Shaping a minibinder against a retrotransposon polyprotein

A tyrosine, with its broad ring and hydroxyl tip, sat on a helix in the middle of our site, among further helices, short strands and loops. The target was the retrovirus-related Pol polyprotein from transposon TNT 1-94 of rosids, possibly just one domain of it.

Here is the target: MKDLGPAKKILGMQIMRDKQKGVLQLSQAEYINRVLQRFNMEKAKRDSTPLASHFRLSKDQSPQTKEEEEIMAKILYASSIGSLMYAMVCTRPDIGYAVGVVSRFMSNPGKAHWEAVKWILRYLRGNKEKCLCFSKGELKV

And here is the starting binder, 76 residues long: GDEEIKIAVKIKFKRMDIMLKQFKKAGVSEKKLKNLKKDISDVLYEIEENYKNYTYDELPEILAKKIIKVGIKHFQ

Computed backbone of the complex, before any changes:
């Protein structure tokens, strides 16, 4: 019987592998914590879904006044979307639809679009320990 | 090791296909999906070819930065 190796950190992921059983586990709790910290969301309330149904986002919610434009100029919307895309590609396919929705507004985001991004971040905070597990067939790459 | 990096890159290719299907469902155009797939694939190939030029701690930030740049390019 061969021992399980210790967890390894590769490309920002925690990787645990048992080659005999053909099991691979991937998680990104540390990366997700850094994203939350970057956007001041590490103590935000938790959300149970990747995006709430009340978010009906459209271009009509883009900034309409100079005051709104100045507020949105202080928000790193594109950086937040990119950070979420990295998590999505790596370990969190569950946020894919939500990220896809908010990504459509990167050219001129408004407050409603940013609230939707914050909802995704709060969802990640609530389950940052979630991992992907792969069986033997999924390791044939 | 080298094997783990190659496995991680191949897993990201599989996850990219899932992401692109979800983006399509969310209303992202087919033209943007094709261009995203190409550009993200190019980033993954670059990492696979050049990962030895970076430390393990640098790679996630470099990959995230490159993906952010791809997103900005295609969604403005």
């Amino acid at each position: 019987m061969k021992d399980l190796g210790p967890a390894k950190k590769i490309l920002g992921m925690q990787i645990m592998r048992d080659k005999q059983k053909g099991v691979l586990q991937l998680s990104q709790a540390e990366y997700i914590n850094r994203v939350l910290q970057r956007f001041n969301m590490e103590k935000a309330k938790r959300d149970s879904t990747p995006l709430a149904s009340h978010f009906r986002l459209s271009k009509d919610q883009s900034p309409q006044t100079k005051e709104e434009e100045e507020i949105m100029a202080k928000i790193l919307y594109a950086s937040s979307i990119g950070s979420l895309m990295y998590a999505m590609v790596c370990t969190r396919p569950d946020i894919g639809y939500a990220v896809g929705v908010v990504s459509r507004f990167m050219s001129n985001p408004g407050k409603a679009h940013w609230e939707a991004v914050k909802w995704i971040l709060r969802y990640l905070r609530g389950n940052k320990e979630k991992c992907l597990c792969f069986s033997k067939g999924e390791l044939k790459v | 090791g080298d094997e783990e990096i190659k496995i991680a890159v191949k897993i990201k290719f599989k996850r990219m296909d899932i992401m692109l299907k979800q983006f399509k469902k969310a209303g992202v155009s087919e033209k943007k999906l094709k261009n995203l797939k190409k550009d993200i694939s190019d980033v993954l190939y670059e990492i696979e070819e050049n990962y030895k030029n970076y430390t393990y701690d640098e790679l996630p930030e470099i990959l995230a930065k490159k993906i952010i740049k791809v997103g900005i390019k295609h969604f403005q």

Every structure, and every gain, loss or tie, was a computational estimate rather than a measurement. The binder met the target mainly through its first and third helices. Mutations always refer to the binder, and each trial was built on the running best, initially this starting design.

We begin with F23I/I47M. F23, on the first helix, lay against target M88, V99 and G100, while I47, on the second, grazed target L11. In silico, affinity declined relative to the running best. No reliable pose emerged, so we can only guess that isoleucine covered that patch less well than a flat ring.

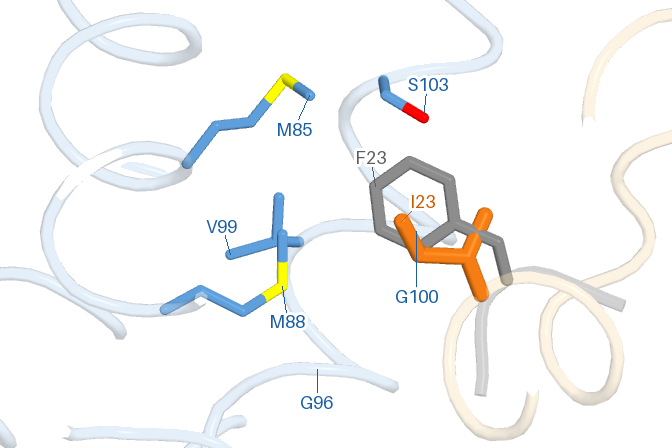
F23I beside target M88, V99 and G100, with the old side chain in gray, the new one in orange and target residues in blue. Throughout, dashed lines are the polar contacts of just the one model drawn; the description keeps to bonds found in a majority of the models.

Next came E4K/K25Q/A26D, all on the first helix. E4 formed a salt bridge with target K8, K25 leaned on target Y97, and A26 nestled against target Y97, G100 and V101. With these introduced, the predicted complex was much weaker, and its pose uncertain. Either the charge reversal facing a lysine or an acid in alanine's snug place could have been responsible.

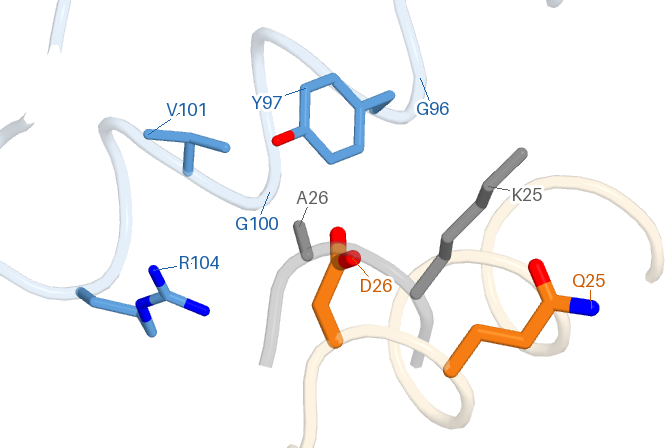
A26D and K25Q near target Y97, G100 and V101.

I7R/A26E changed the same alanine, along with I7, which brushed target R17 and L24. The computed comparison came out far worse, again without a dependable pose. Both variants with an acid at position 26 had now suffered, suggesting that this largely nonpolar spot resisted charge, though neither tested it alone.

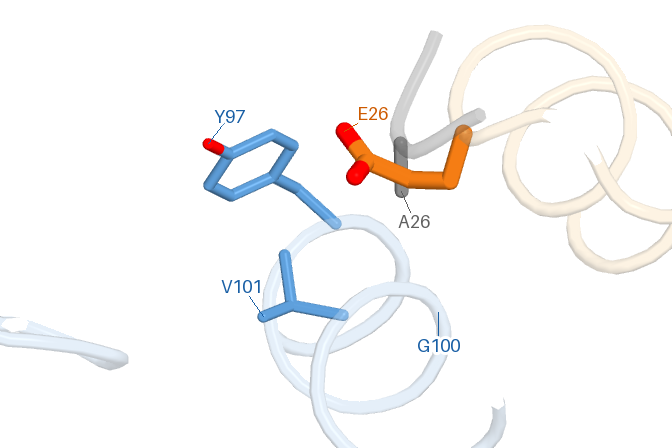
A26E with target Y97, G100 and V101.

In R15N/A64E, the first helix's R15 had rested on target V89, and the third helix's A64 on target Y86, our central tyrosine. Predicted binding improved greatly, and this became the running best. N15 hydrogen-bonded to the backbone of target V89 and C90 and touched P93. E64 lay against target Y86 and Y31, hydrogen-bonded to Y31 and formed a salt bridge with R38. A short amide suits nearby backbone groups, and glutamate reaches farther than alanine, so both plausibly helped.

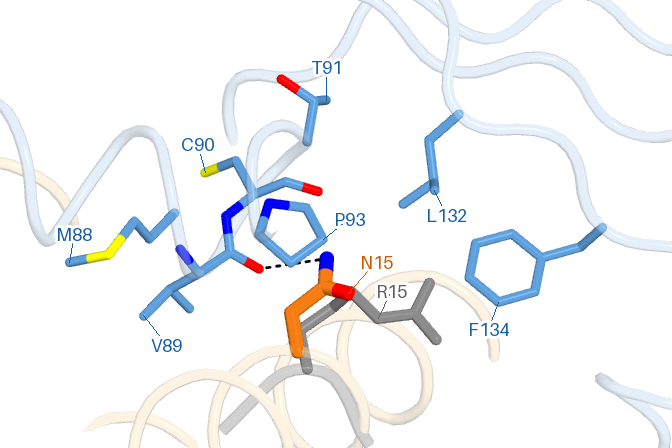
R15N among target V89, C90 and P93.

N15Y/I40L then replaced that backbone-bonding asparagine, plus I40, a second-helix residue that skimmed target M85. Against the running best, the predicted outcome was a loss. Y15 spread across target V89, C90, T91, P93, L132 and F134 but made no backbone hydrogen bonds, while L40 stayed peripheral. Wider contact apparently could not replace well-placed polar bonds.

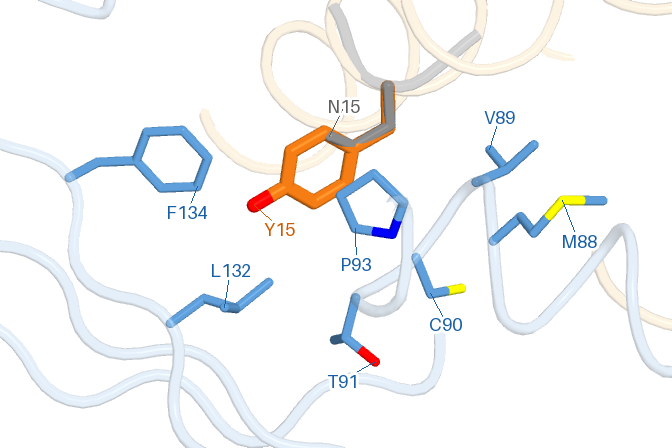
N15Y with target V89, C90, P93, L132 and F134.

I11E/N15R/E64A restored the original residues at 15 and 64 and changed I11, which sat on the first helix among target M13, L26, F134 and L139. Modelled affinity fell far below the running best. The hydrogen bonds of N15 and E64 vanished, as did the bridge to target R38, and E11 kept only target L26 and F134. Charge in that greasy pocket was probably costly, but the reversions alone might explain the drop.

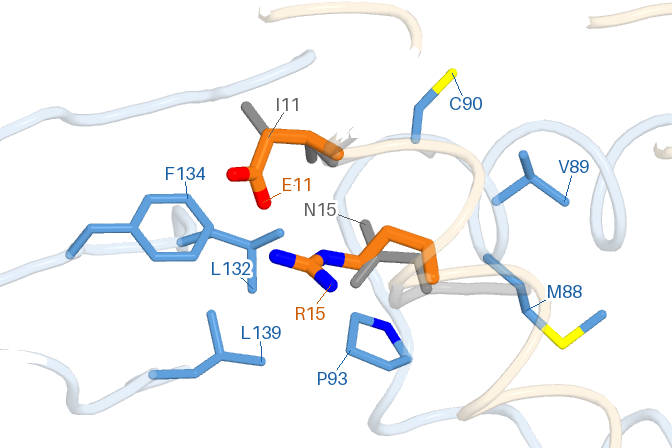
N15R and I11E near target V89, C90, F134 and L139.

Now consider I7L/V28Q/I72Q. I7 touched target L139, the loop residue V28 touched target G100, and I72, on the third helix, touched target A78 and S79. With these in place, the predicted complex was about as tight as before. L7 shifted to target L24, Q28 hydrogen-bonded to target S103 and leaned on R104, and Q72 kept isoleucine's partners. These positions seemed tolerant, and the running best stayed.

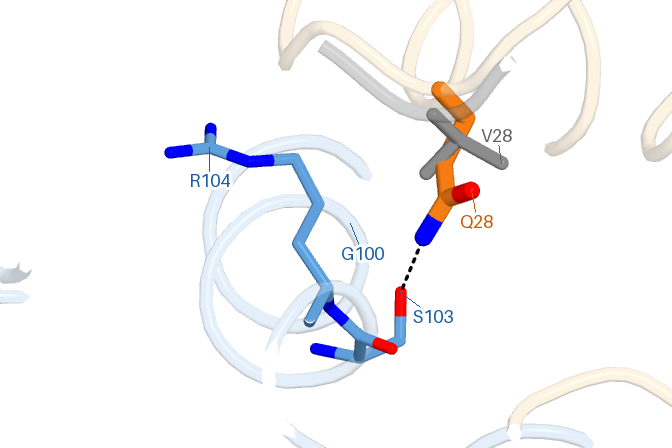
V28Q beside target G100, S103 and R104.

E64G/F75I altered the third helix, where E64 engaged target Y31, R38 and Y86, and F75 lay on target S103 and M106. The calculation put this variant behind the running best. G64 had no lasting contact, whereas I75 kept the ring's partners. Glycine removes a side chain and tends to loosen a helix, making it the likelier cause, though the smaller residue at 75 may have contributed.

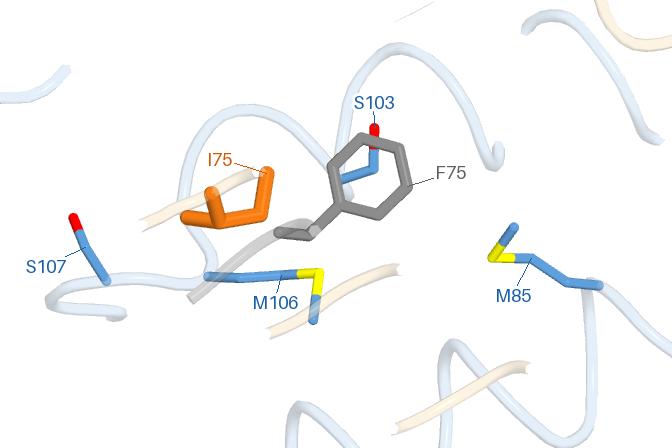
F75I near target S103 and M106.

With K12M/I68E, we come to K12 on the first helix, which touched target L11 and V89 and hydrogen-bonded to the L11 backbone, and I68 on the third, which covered target G82 and S83. Predicted binding held, leaving the running best unchanged. M12 exchanged target L11 for C90. E68 stayed on target G82, bridged to R38 and hydrogen-bonded to S79. Gains and losses may have cancelled.

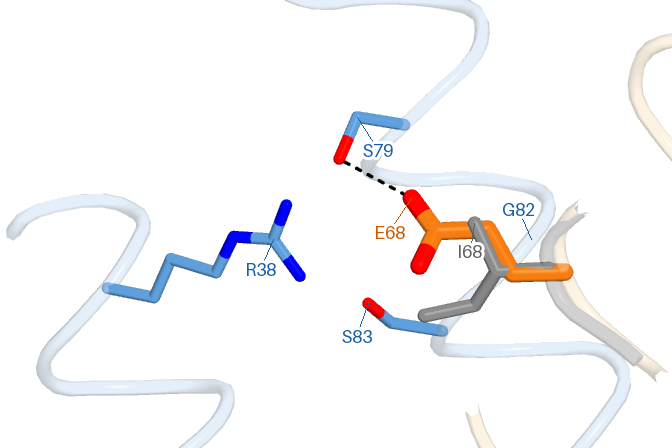
I68E with target R38, S79, G82 and S83.

G27Y/I68Q/F75S revisited I68 and F75, on their target G82 and M106 patches, and changed G27, a loop residue at the edge of target R104. The computed outcome was a large loss. Y27 settled on target R104, but Q68 retained only G82 and S75 only M106. Serine offers little of phenylalanine's surface, and Q68 lacked the salt bridge E68 had made, so several causes were plausible.

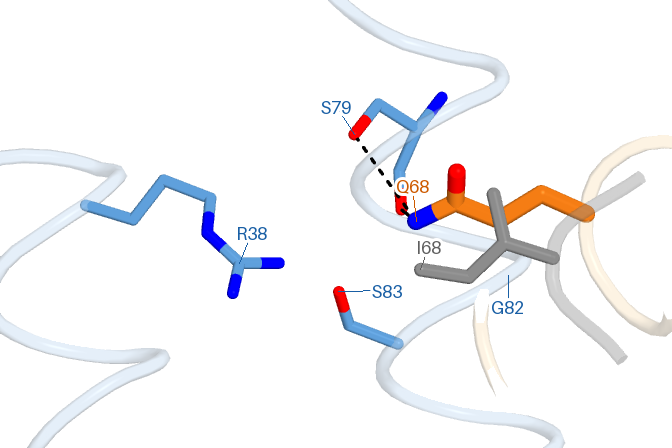
I68Q near target S79, G82 and S83.

E4M/G27Q/I40V changed E4, bridged to target K8 and resting on I10, along with G27 and I40, both on the fringe. In silico, affinity was on par with the running best, which we kept. M4 gave up the bridge but lay on target I10 and I15, while Q27 and V40 remained marginal. Nonpolar contact seemed able to substitute for that charge pair.

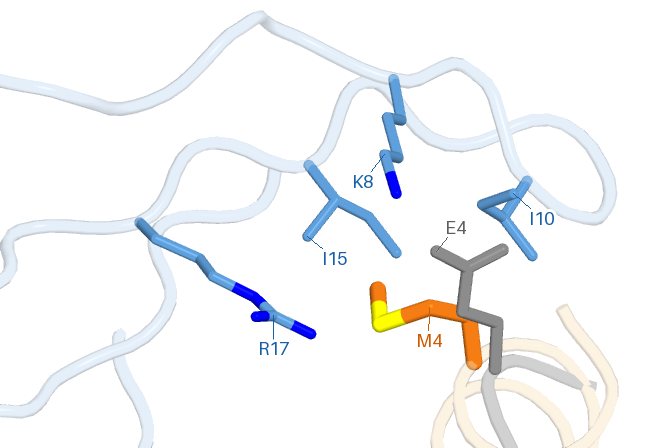
E4M among target K8, I10 and I15.

In K10R/A26L/Q76L, the first helix's K10 had touched target L139 and hydrogen-bonded to the K140 backbone. A26 sat against target Y97, G100 and V101, its backbone bonded to R104, and the terminal Q76 brushed target A78 and M106. With these mutations, the modelled complex was much weaker. R10 lost its hydrogen bond, L26 kept alanine's partners and pressed on target R104, and L76 met target M106. Leucine is uncharged, so bulk may have been the shared problem at 26, although companion mutations always clouded the comparison.

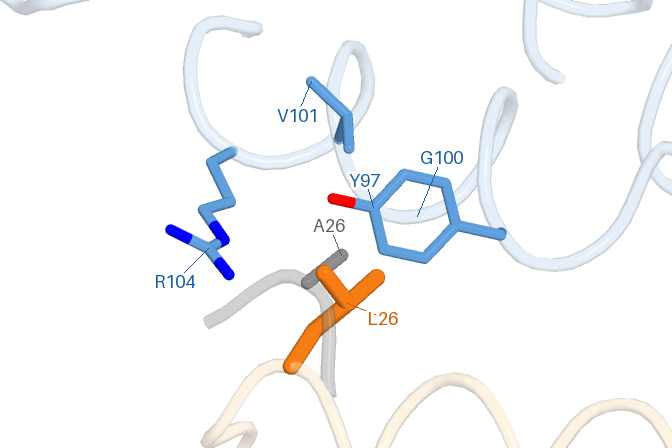
A26L against target Y97, G100, V101 and R104.

I11Q/E64A/H74N returned to I11 in its nonpolar pocket and E64 between the target's Y31 and Y86, and added the third helix's H74, which had no lasting contact. The prediction came back worse than the running best. Q11 lost target M13 and L139, just as glutamate had, A64 reached only target Y86, and N74 stayed clear. The pocket probably favored hydrocarbon, but both polar replacements came with E64A, so the blame could not be divided.

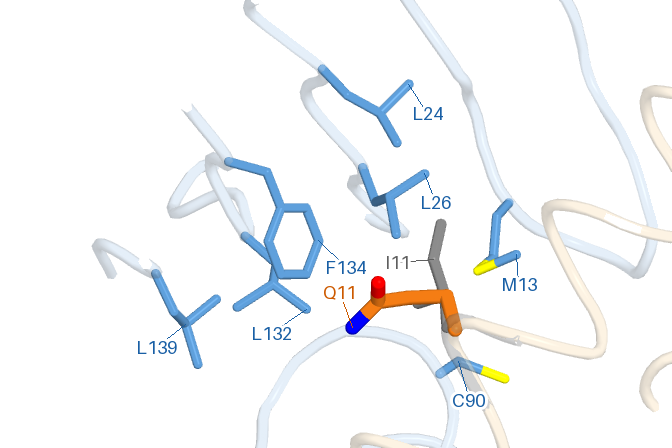
I11Q with target M13, L26, F134 and L139.

Then came M19Y/G27N/F75Y. M19, midway along the first helix, lay on target M85 and M88, G27 bordered target R104, and F75 covered target S103 and M106. Predicted binding worsened. Y19 traded target M85 for V89, N27 touched target R104, and Y75 kept the same partners, while binder N15 lost its packing on target V89. The rigid ring at 19 may have crowded that neighbor, though the contacts did not settle it.

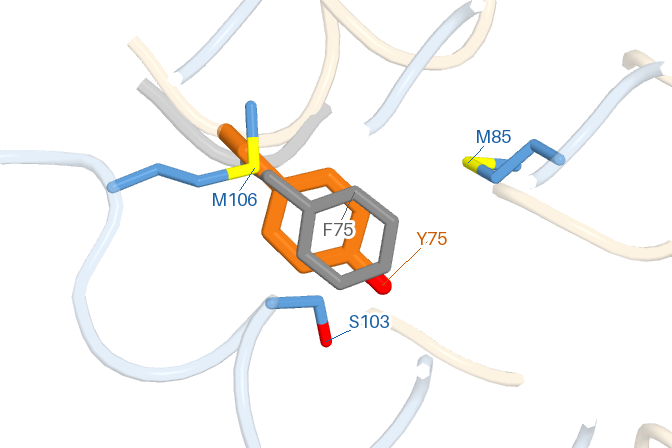
F75Y beside target S103 and M106.

I18K/Q22F changed neighbors on the first helix, with I18 on target P93 and Q22 on target G96 and Y97. The predicted outcome was a wash, and the running best stood. K18 still touched target P93, and F22 added P93 to glutamine's partners. This edge appeared to accept quite different chemistries.

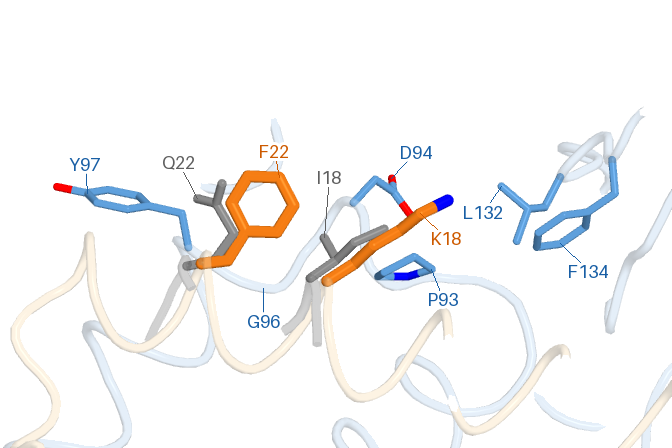
Q22F and I18K near target P93, G96 and Y97.

A8I/P60D/E64L involved the first helix's A8, on target L11, and the third helix's P60, on target L11 and G12, together with E64 and its bonds to target Y31 and R38. Computed affinity improved, making this the running best. I8 reached target I10, M13 and I15. D60 hydrogen-bonded to target Y86, L64 lay against Y31 and Y86, and binder E61 gained a salt bridge with target R34. No mutation could claim sole credit, but reaching both tyrosines, as glutamate and leucine did, seemed more important at 64 than charge.

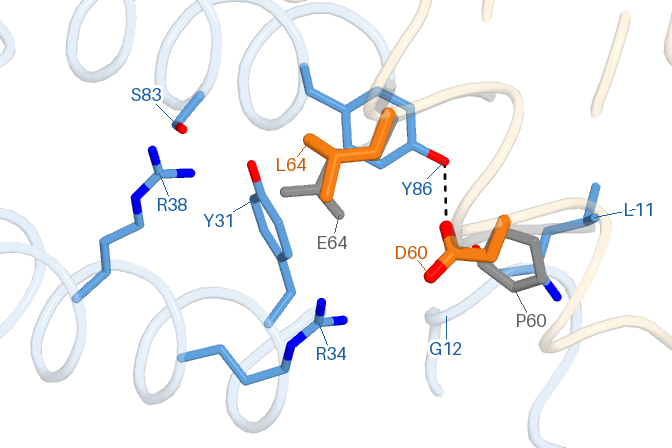
E64L and P60D with target L11, Y31 and Y86.

E4D/K12M/I72L changed E4, paired with target K8, K12, on target V89, and I72, on target A78. With these introduced, the predicted complex was weaker. D4 bridged to both target K8 and R17, M12 added target C90, and L72 stayed on target A78. Meanwhile binder D60 swapped its hydrogen bond to target Y86 for the backbone of L11 and G12, and binder E61 lost target R34. That rearrangement may have outweighed the additions, though its cause was unclear, and K12M had appeared in an earlier tie.

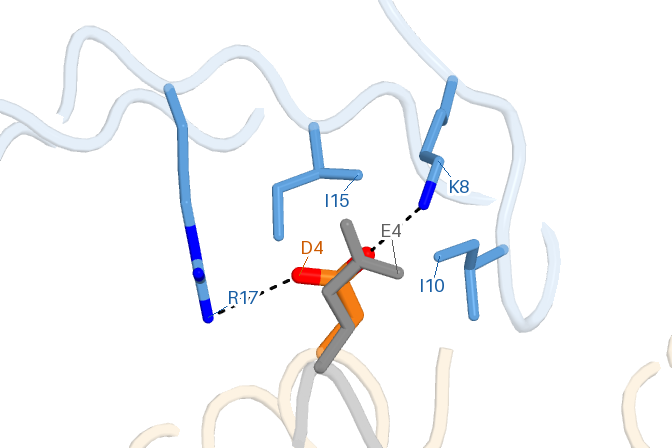
E4D among target K8, I10 and R17.

The overall best therefore carried A8I/R15N/P60D/A64L, and was predicted to bind far better than the start, with a confidently modelled interface.

Its sequence was: GDEEIKIIVKIKFKNMDIMLKQFKKAGVSEKKLKNLKKDISDVLYEIEENYKNYTYDELDEILLKKIIKVGIKHFQ

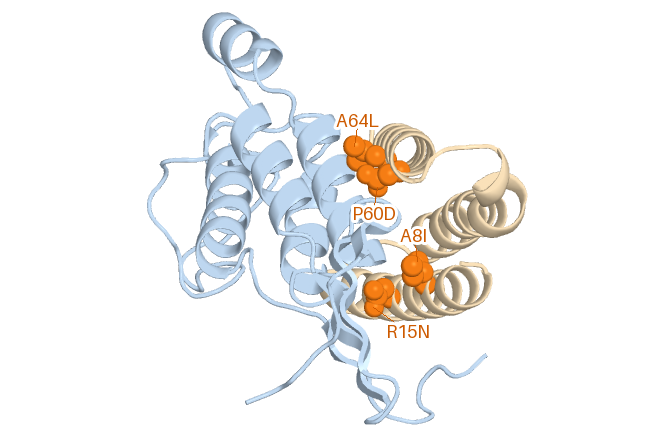
The final complex, with the target in pale blue, the binder in pale orange and side chains that differ from the start as orange spheres.

So what did this target want? Along the binder's first helix, the predictions favored nonpolar side chains at 8 and 11, facing the target's strands, and asparagine at 15 to bond with the backbone of target V89 and C90. They favored keeping M19 and F23 on target M88, and a small alanine at 26 against target G100. Along the third helix, they favored aspartate at 60 for the hydroxyl of target Y86, a side chain at 64 long enough to reach target Y31 as well, and phenylalanine at 75. Binder positions 7, 18, 22, 28 and 40 looked more forgiving.

The predictions argued against acids or bulk at 26, polar residues at 11, large residues at 15, and alanine or glycine at 64. Because mutations always came in groups, each of these preferences remained an inference, and additional contacts alone did not guarantee tighter predicted binding.